Designing a minibinder for a bacterial thioredoxin-like protein

The surface covered by this binder was a patch of loops and one neighbouring helix on a bacterial protein with a thioredoxin-like fold. It offered two methionines, a few other hydrophobic side chains and a pair of glutamines, with charged residues around the rim. All structures here were modelled, so every effect on binding is a prediction and none was measured.

The target sequence: MIKVTLIRPDGCGHCKAVKNTLEDMKAEYPDIVVEEVDMVTKEGQEMVQKYGIMSSPGILINDEFFSMGGATKDQLKEKFDSLK

The starting design, 89 residues long: NNAERAIELYERAGEEGNRELLLEAAELLRDEYERDGADAFWQLYFILLRLAKRDPEIARRVERILENYRDDPREAFRDFRDLIDELRQ

Predicted structure:
Amino acid sequence: MIKVTLIRPDGCGHCKAVKNTLEDMKAEYPDIVVEEVDMVTKEGQEMVQKYGIMSSPGILINDEFFSMGGATKDQLKEKFDSLK
Amino acid sequence: NNAERAIELYERAGEEGNRELLLEAAELLRDEYERDGADAFWQLYFILLRLAKRDPEIARRVERILENYRDDPREAFRDFRDLIDELRQ
């Protein structure tokens, strides 16, 4: 299972782009599960502080910090392939 | 630019969150709202959360400001700027 956690505010344009990319990738990686954490909740604030997030979204893959501010399809493919 | 410089200061503040570096980063961002609105707002939020980790009053102020963000984001940004000004006194 590939769990992608997006730590983000509401209305985040970069987050929309990442979600669209992940949806397109589900054809090749059908086990992608996307979770979203609202950055202003207590849980989201703890993650922002824990990972030093300075750009939206913060991106975790299988509960490990991956990137912040966005991710390209190529970056995501490389990471997902490494999880085999 | 000021956003890139603020990120450098944020990273240099380290795990403990050096107060002076975080406030310097916040100062660089306080006028960016007119150029880069939503991004500047959330970058100030990230900085204030680091400061709030060791100061519950800051944490409470941030929470109250965020309650109004969706209804009046410009006022919320001014409130973050006012908070930073108070902290630098």

The binder's third helix lay across the patch, placing W42, Y45, F46 and L49 against the target, including its M39, V40, Q45, V48 and M54. The first and fourth helices added contacts on either side. Each mutant was made from the working design, the best one so far, and compared with it.

The first mutant, Y45H, ranked lower. The binder's tyrosine had rested against target M39 and V40 and formed hydrogen bonds to the M39 backbone and Q45. With histidine, the binder could not be placed reliably. A smaller, more polar ring probably suited these hydrophobic neighbours less well.

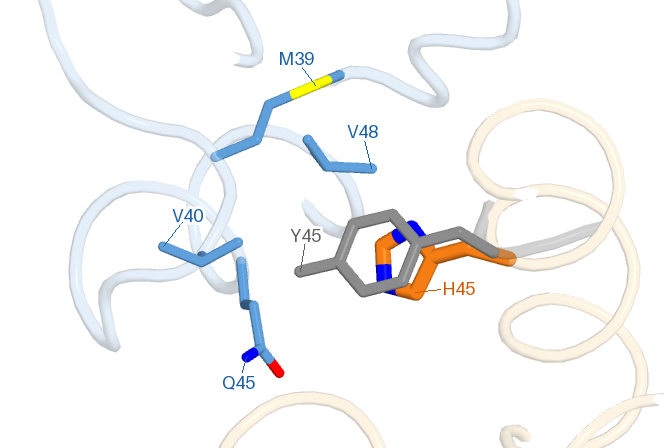
Y45H beside target M39, V40, Q45 and V48, with the old side chain gray, the new one orange and the target's residues blue. The close-ups each come from a single predicted structure, whose polar contacts are dashed; some don't hold up in repeat predictions, and the text doesn't count them.

L49F, also on the third helix, ranked lower too. Leucine had nestled among Q45, V48 and Q49 on the target's helix, with a backbone hydrogen bond to Q49. Phenylalanine kept the position hydrophobic but left the binding mode uncertain, suggesting that a broad, rigid ring fitted poorly.

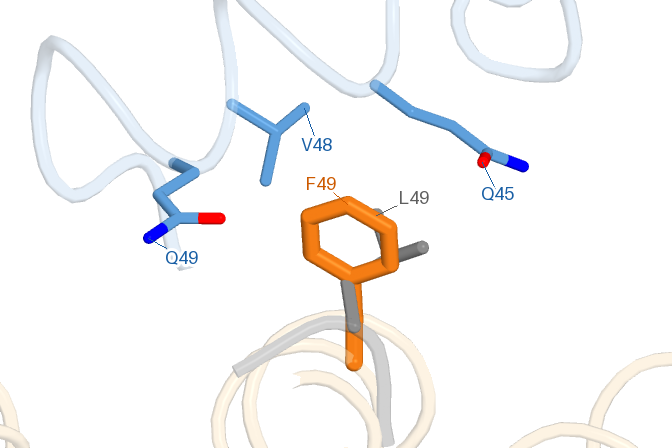
L49F with target Q45, V48 and Q49.

Swapping in Q43I lowered the ranking. The binder's glutamine had leaned on target M54, and isoleucine might seem a natural partner for methionine. Yet no dependable complex emerged, and that contact alone did not explain why.

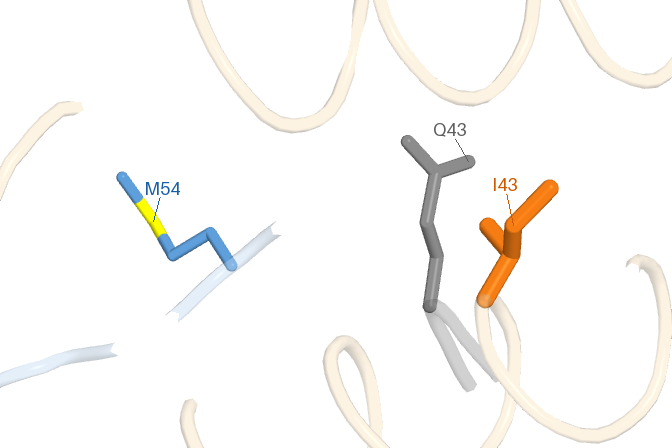
Q43I next to target M54.

K53Q ranked about level. Near the end of the third helix, lysine had only grazed target Q49. Glutamine made fuller contact, while binder Y45 lost touch with target V40. The starting sequence remained the working design.

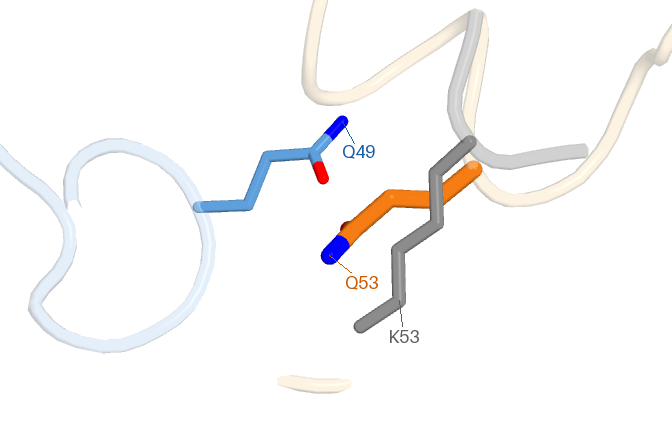
K53Q next to target Q49.

L49Y came in lower. The leucine's contacts with target Q45, V48 and Q49 gave way to an unsettled model. As with phenylalanine, the likely difficulty was fitting an aromatic ring where a compact side chain had been.

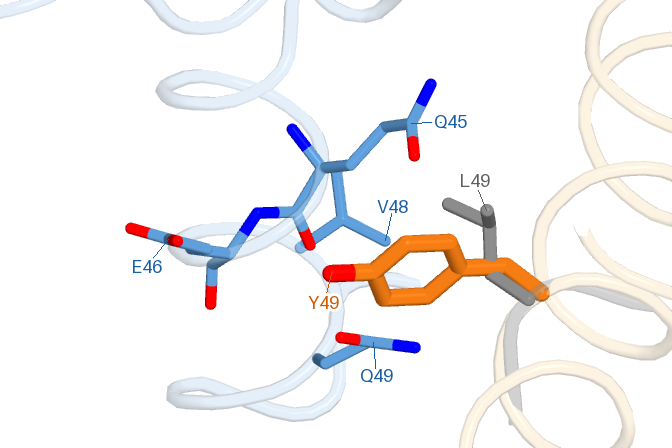
L49Y laid onto the earlier design's pose, with target Q45, E46, V48 and Q49.

The double mutant L29F/Y45F ranked higher and became the working design. Without its hydroxyl, the binder's ring at 45 gave up its hydrogen bonds and its contact with target V40, and lay against M39, Q45 and V48. On the second helix, L29 had brushed target M54, whereas F29 made no lasting contact. Binder Q43 and I47 also eased away from M54. A fully hydrophobic ring between M39 and V48 was a plausible benefit, consistent with the histidine result, but neither swap was tested alone and the credit could not be divided.

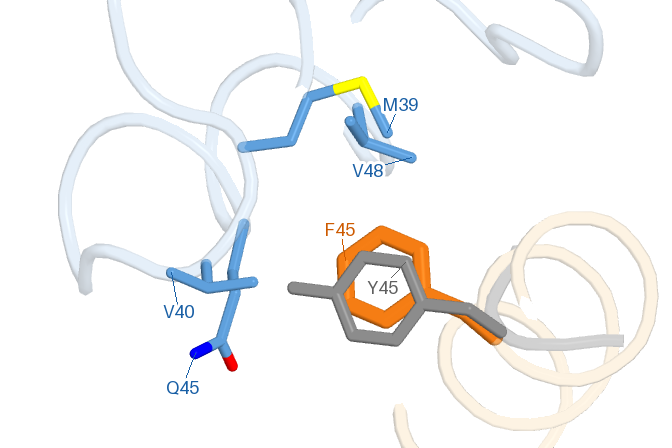
Y45F among target M39, V40, Q45 and V48.

L49K ranked far lower, and the model no longer settled on a complex. Lysine brought a positive charge to the spot where leucine had covered target V48, between two glutamines. Partly burying a charge without an opposite one nearby is usually costly, and may have been here.

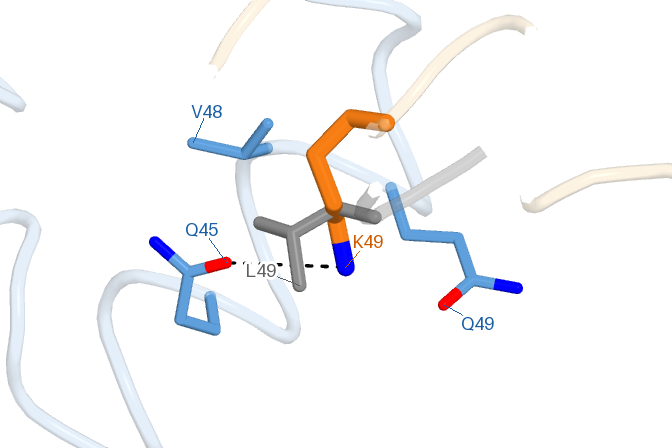
L49K with target Q45, V48 and Q49.

A52K/L66I also fell far lower. Binder A52 had just skimmed target Q49, and L66, on the fourth helix, had lain against target V40 and Q45. The mutant had no trustworthy placement. A long, charged lysine could have crowded the interface, or isoleucine's branching close to the backbone could have spoiled the fit, but the pair could not be separated.

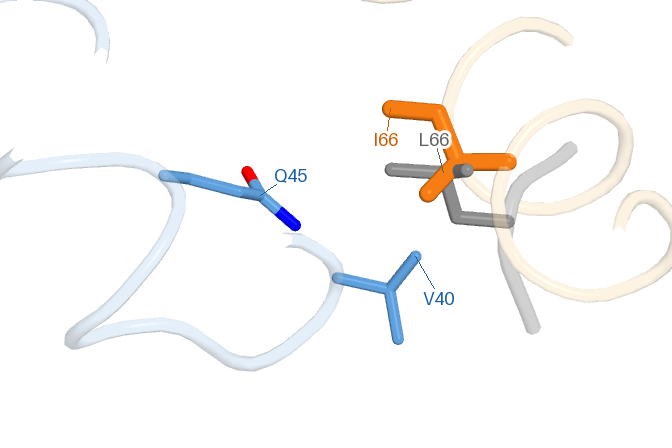
L66I beside target V40 and Q45.

L66W on its own ranked far lower. Tryptophan replaced the leucine touching target V40 and Q45, and the binder's position became uncertain. Its large double ring was probably more than this space could take.

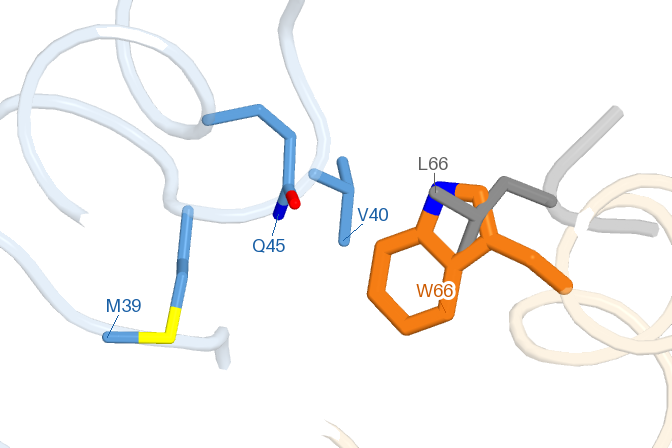
L66W with target M39, V40 and Q45.

K53E left the ranking essentially unchanged and was not kept. Glutamate met target Q49 more fully than lysine had, while binder W42 lost its contact with target M39. With positive, neutral and negative side chains faring alike, charge at this edge position seemed to matter little.

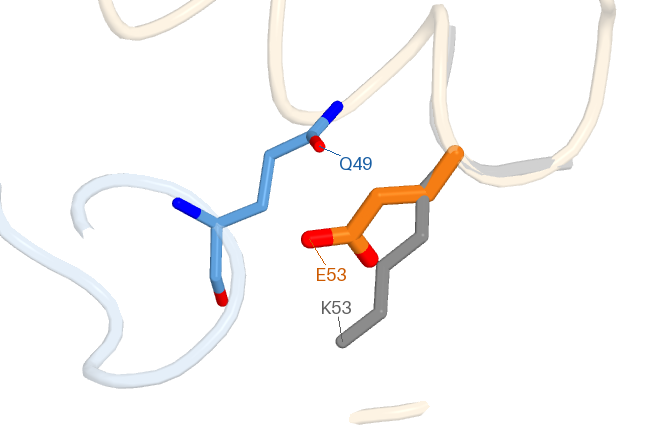
K53E next to target Q49.

With L49E, the ranking dropped far lower. No convincing arrangement replaced the leucine's fit against target Q45, V48 and Q49. Both charges had now done badly here, which pointed to a need for hydrophobic cover over V48.

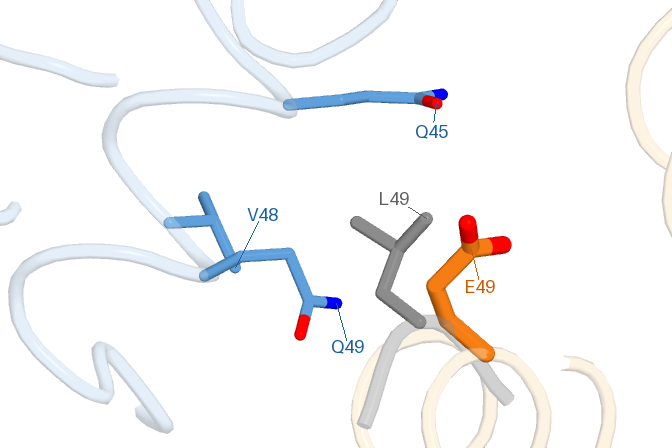
L49E with target Q45, V48 and Q49.

I7A ranked higher and was carried forward. On the binder's first helix, isoleucine had touched target M54, which alanine no longer reached consistently. Binder R50, however, now lay against target G52 and M54 and formed a hydrogen bond to the G52 backbone, while binder L49 lost its backbone hydrogen bond to target Q49. Trimming the side chain may have let the third helix settle differently around this loop.

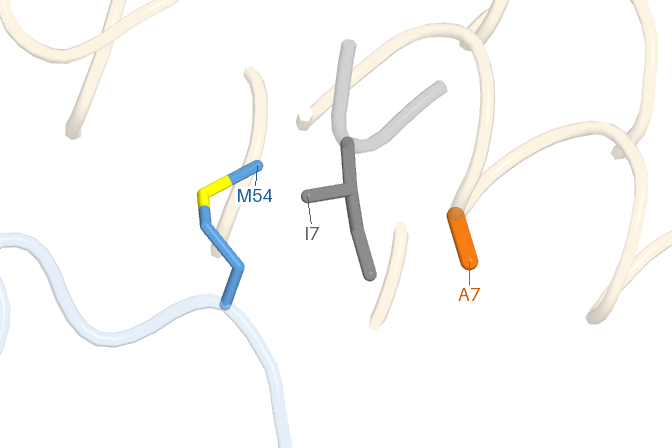
I7A next to target M54.

W42V ranked lower. The binder's tryptophan had spanned target P9, M39 and V40, while valine reached P9 and M39 but not V40. Elsewhere, binder F45 picked up V40, binder L49 and K53 gained hydrogen bonds with target Q49, and binder R50 no longer rested against target G52. The new contacts apparently did not make up for losing a broad ring across the loops.

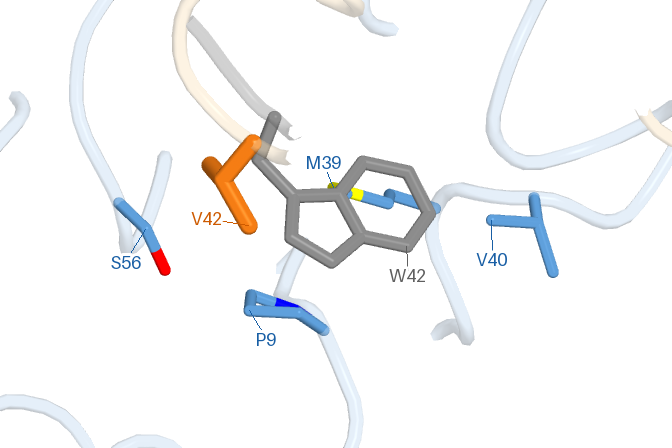
W42V with target P9, M39, V40 and S56.

L49S/E63L landed far lower, without a credible binding mode. Serine removed most of the side chain that had met target Q45, V48 and Q49. On the fourth helix, leucine replaced a glutamate that had lightly touched target K42 and Q45. The earlier swaps at 49 made serine a suspect, though losing a negative charge near K42 could also have mattered.

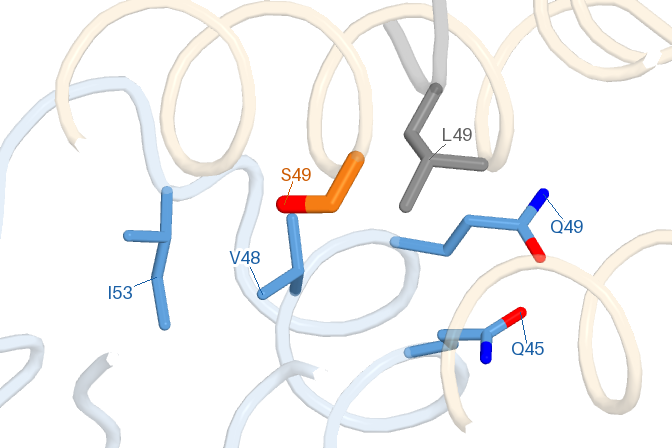
L49S laid onto the earlier design's pose, with target Q45, V48, Q49 and I53.

L66M ranked higher and joined the working design. By this stage, the binder's leucine lay against target Q45 but no longer V40. Methionine reached both, although binder R50 stopped resting against target G52. A long, flexible, unbranched side chain could plausibly bridge this space without the bulk of tryptophan.

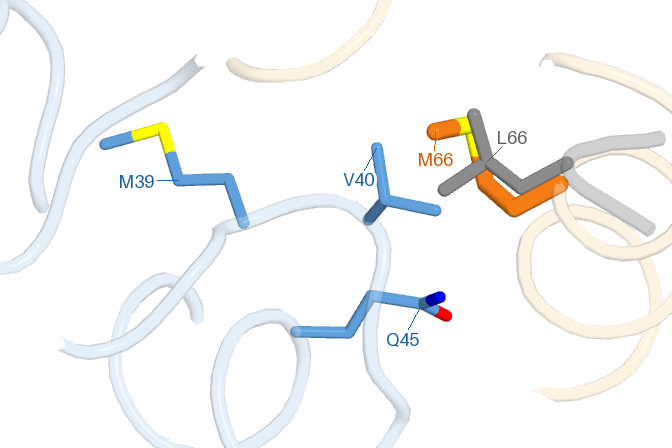
L66M with target M39, V40 and Q45.

Q43I/M66Y ranked far lower. Binder Q43 had been only marginally in touch with target M54, while M66 had bridged target V40 and Q45, and the mutant's placement was unreliable. Either swap could have been responsible, since Q43I had already ranked lower alone, as had another large aromatic at 66.

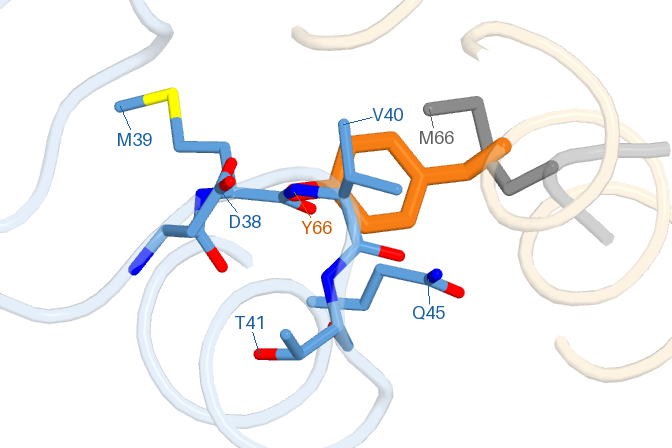
M66Y laid onto the earlier design's pose, with target D38, M39, V40, T41 and Q45.

The best design overall carried I7A/L29F/Y45F/L66M. It ranked far higher than the start, and its interface was predicted with confidence.

Its sequence: NNAERAAELYERAGEEGNRELLLEAAELFRDEYERDGADAFWQLFFILLRLAKRDPEIARRVERIMENYRDDPREAFRDFRDLIDELRQ

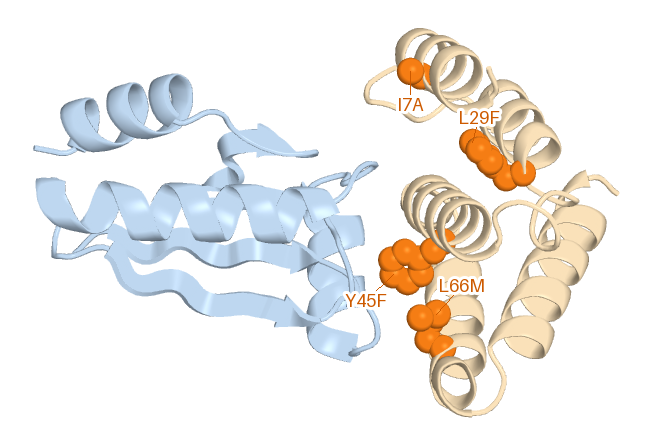
The whole final complex, with the target pale blue, the binder pale orange and the side chains that differ from the start as orange spheres.

For this target, the predictions favored a hydrophobic stripe along the binder's third helix. That meant a broad tryptophan at 42 over target P9, M39 and V40, phenylalanine at 45 against M39, Q45 and V48, and leucine at 49 against Q45 and V48. Binder F46, never varied, reached target M39, V48, I53, M54 and S55. On the fourth helix, a flexible methionine at 66 was preferred for bridging target V40 and Q45.

Around that core, binder Y10 and R50 covered target M54, with a small alanine favored at binder position 7, and binder Y69 touched target V40. Salt bridges joined binder E63 to target K42 and binder R70 to target D38, though their value was not isolated. Binder position 53 accepted polar side chains regardless of charge.

The predictions argued against aromatic or charged side chains at binder position 49, where no replacement tried matched leucine. They also disfavored bulky rings at 66, histidine at 45, isoleucine at 43 and shrinking W42 to valine. Across this patch, well-fitted hydrophobic side chains appeared to count for more than extra bulk or added hydrogen bonds.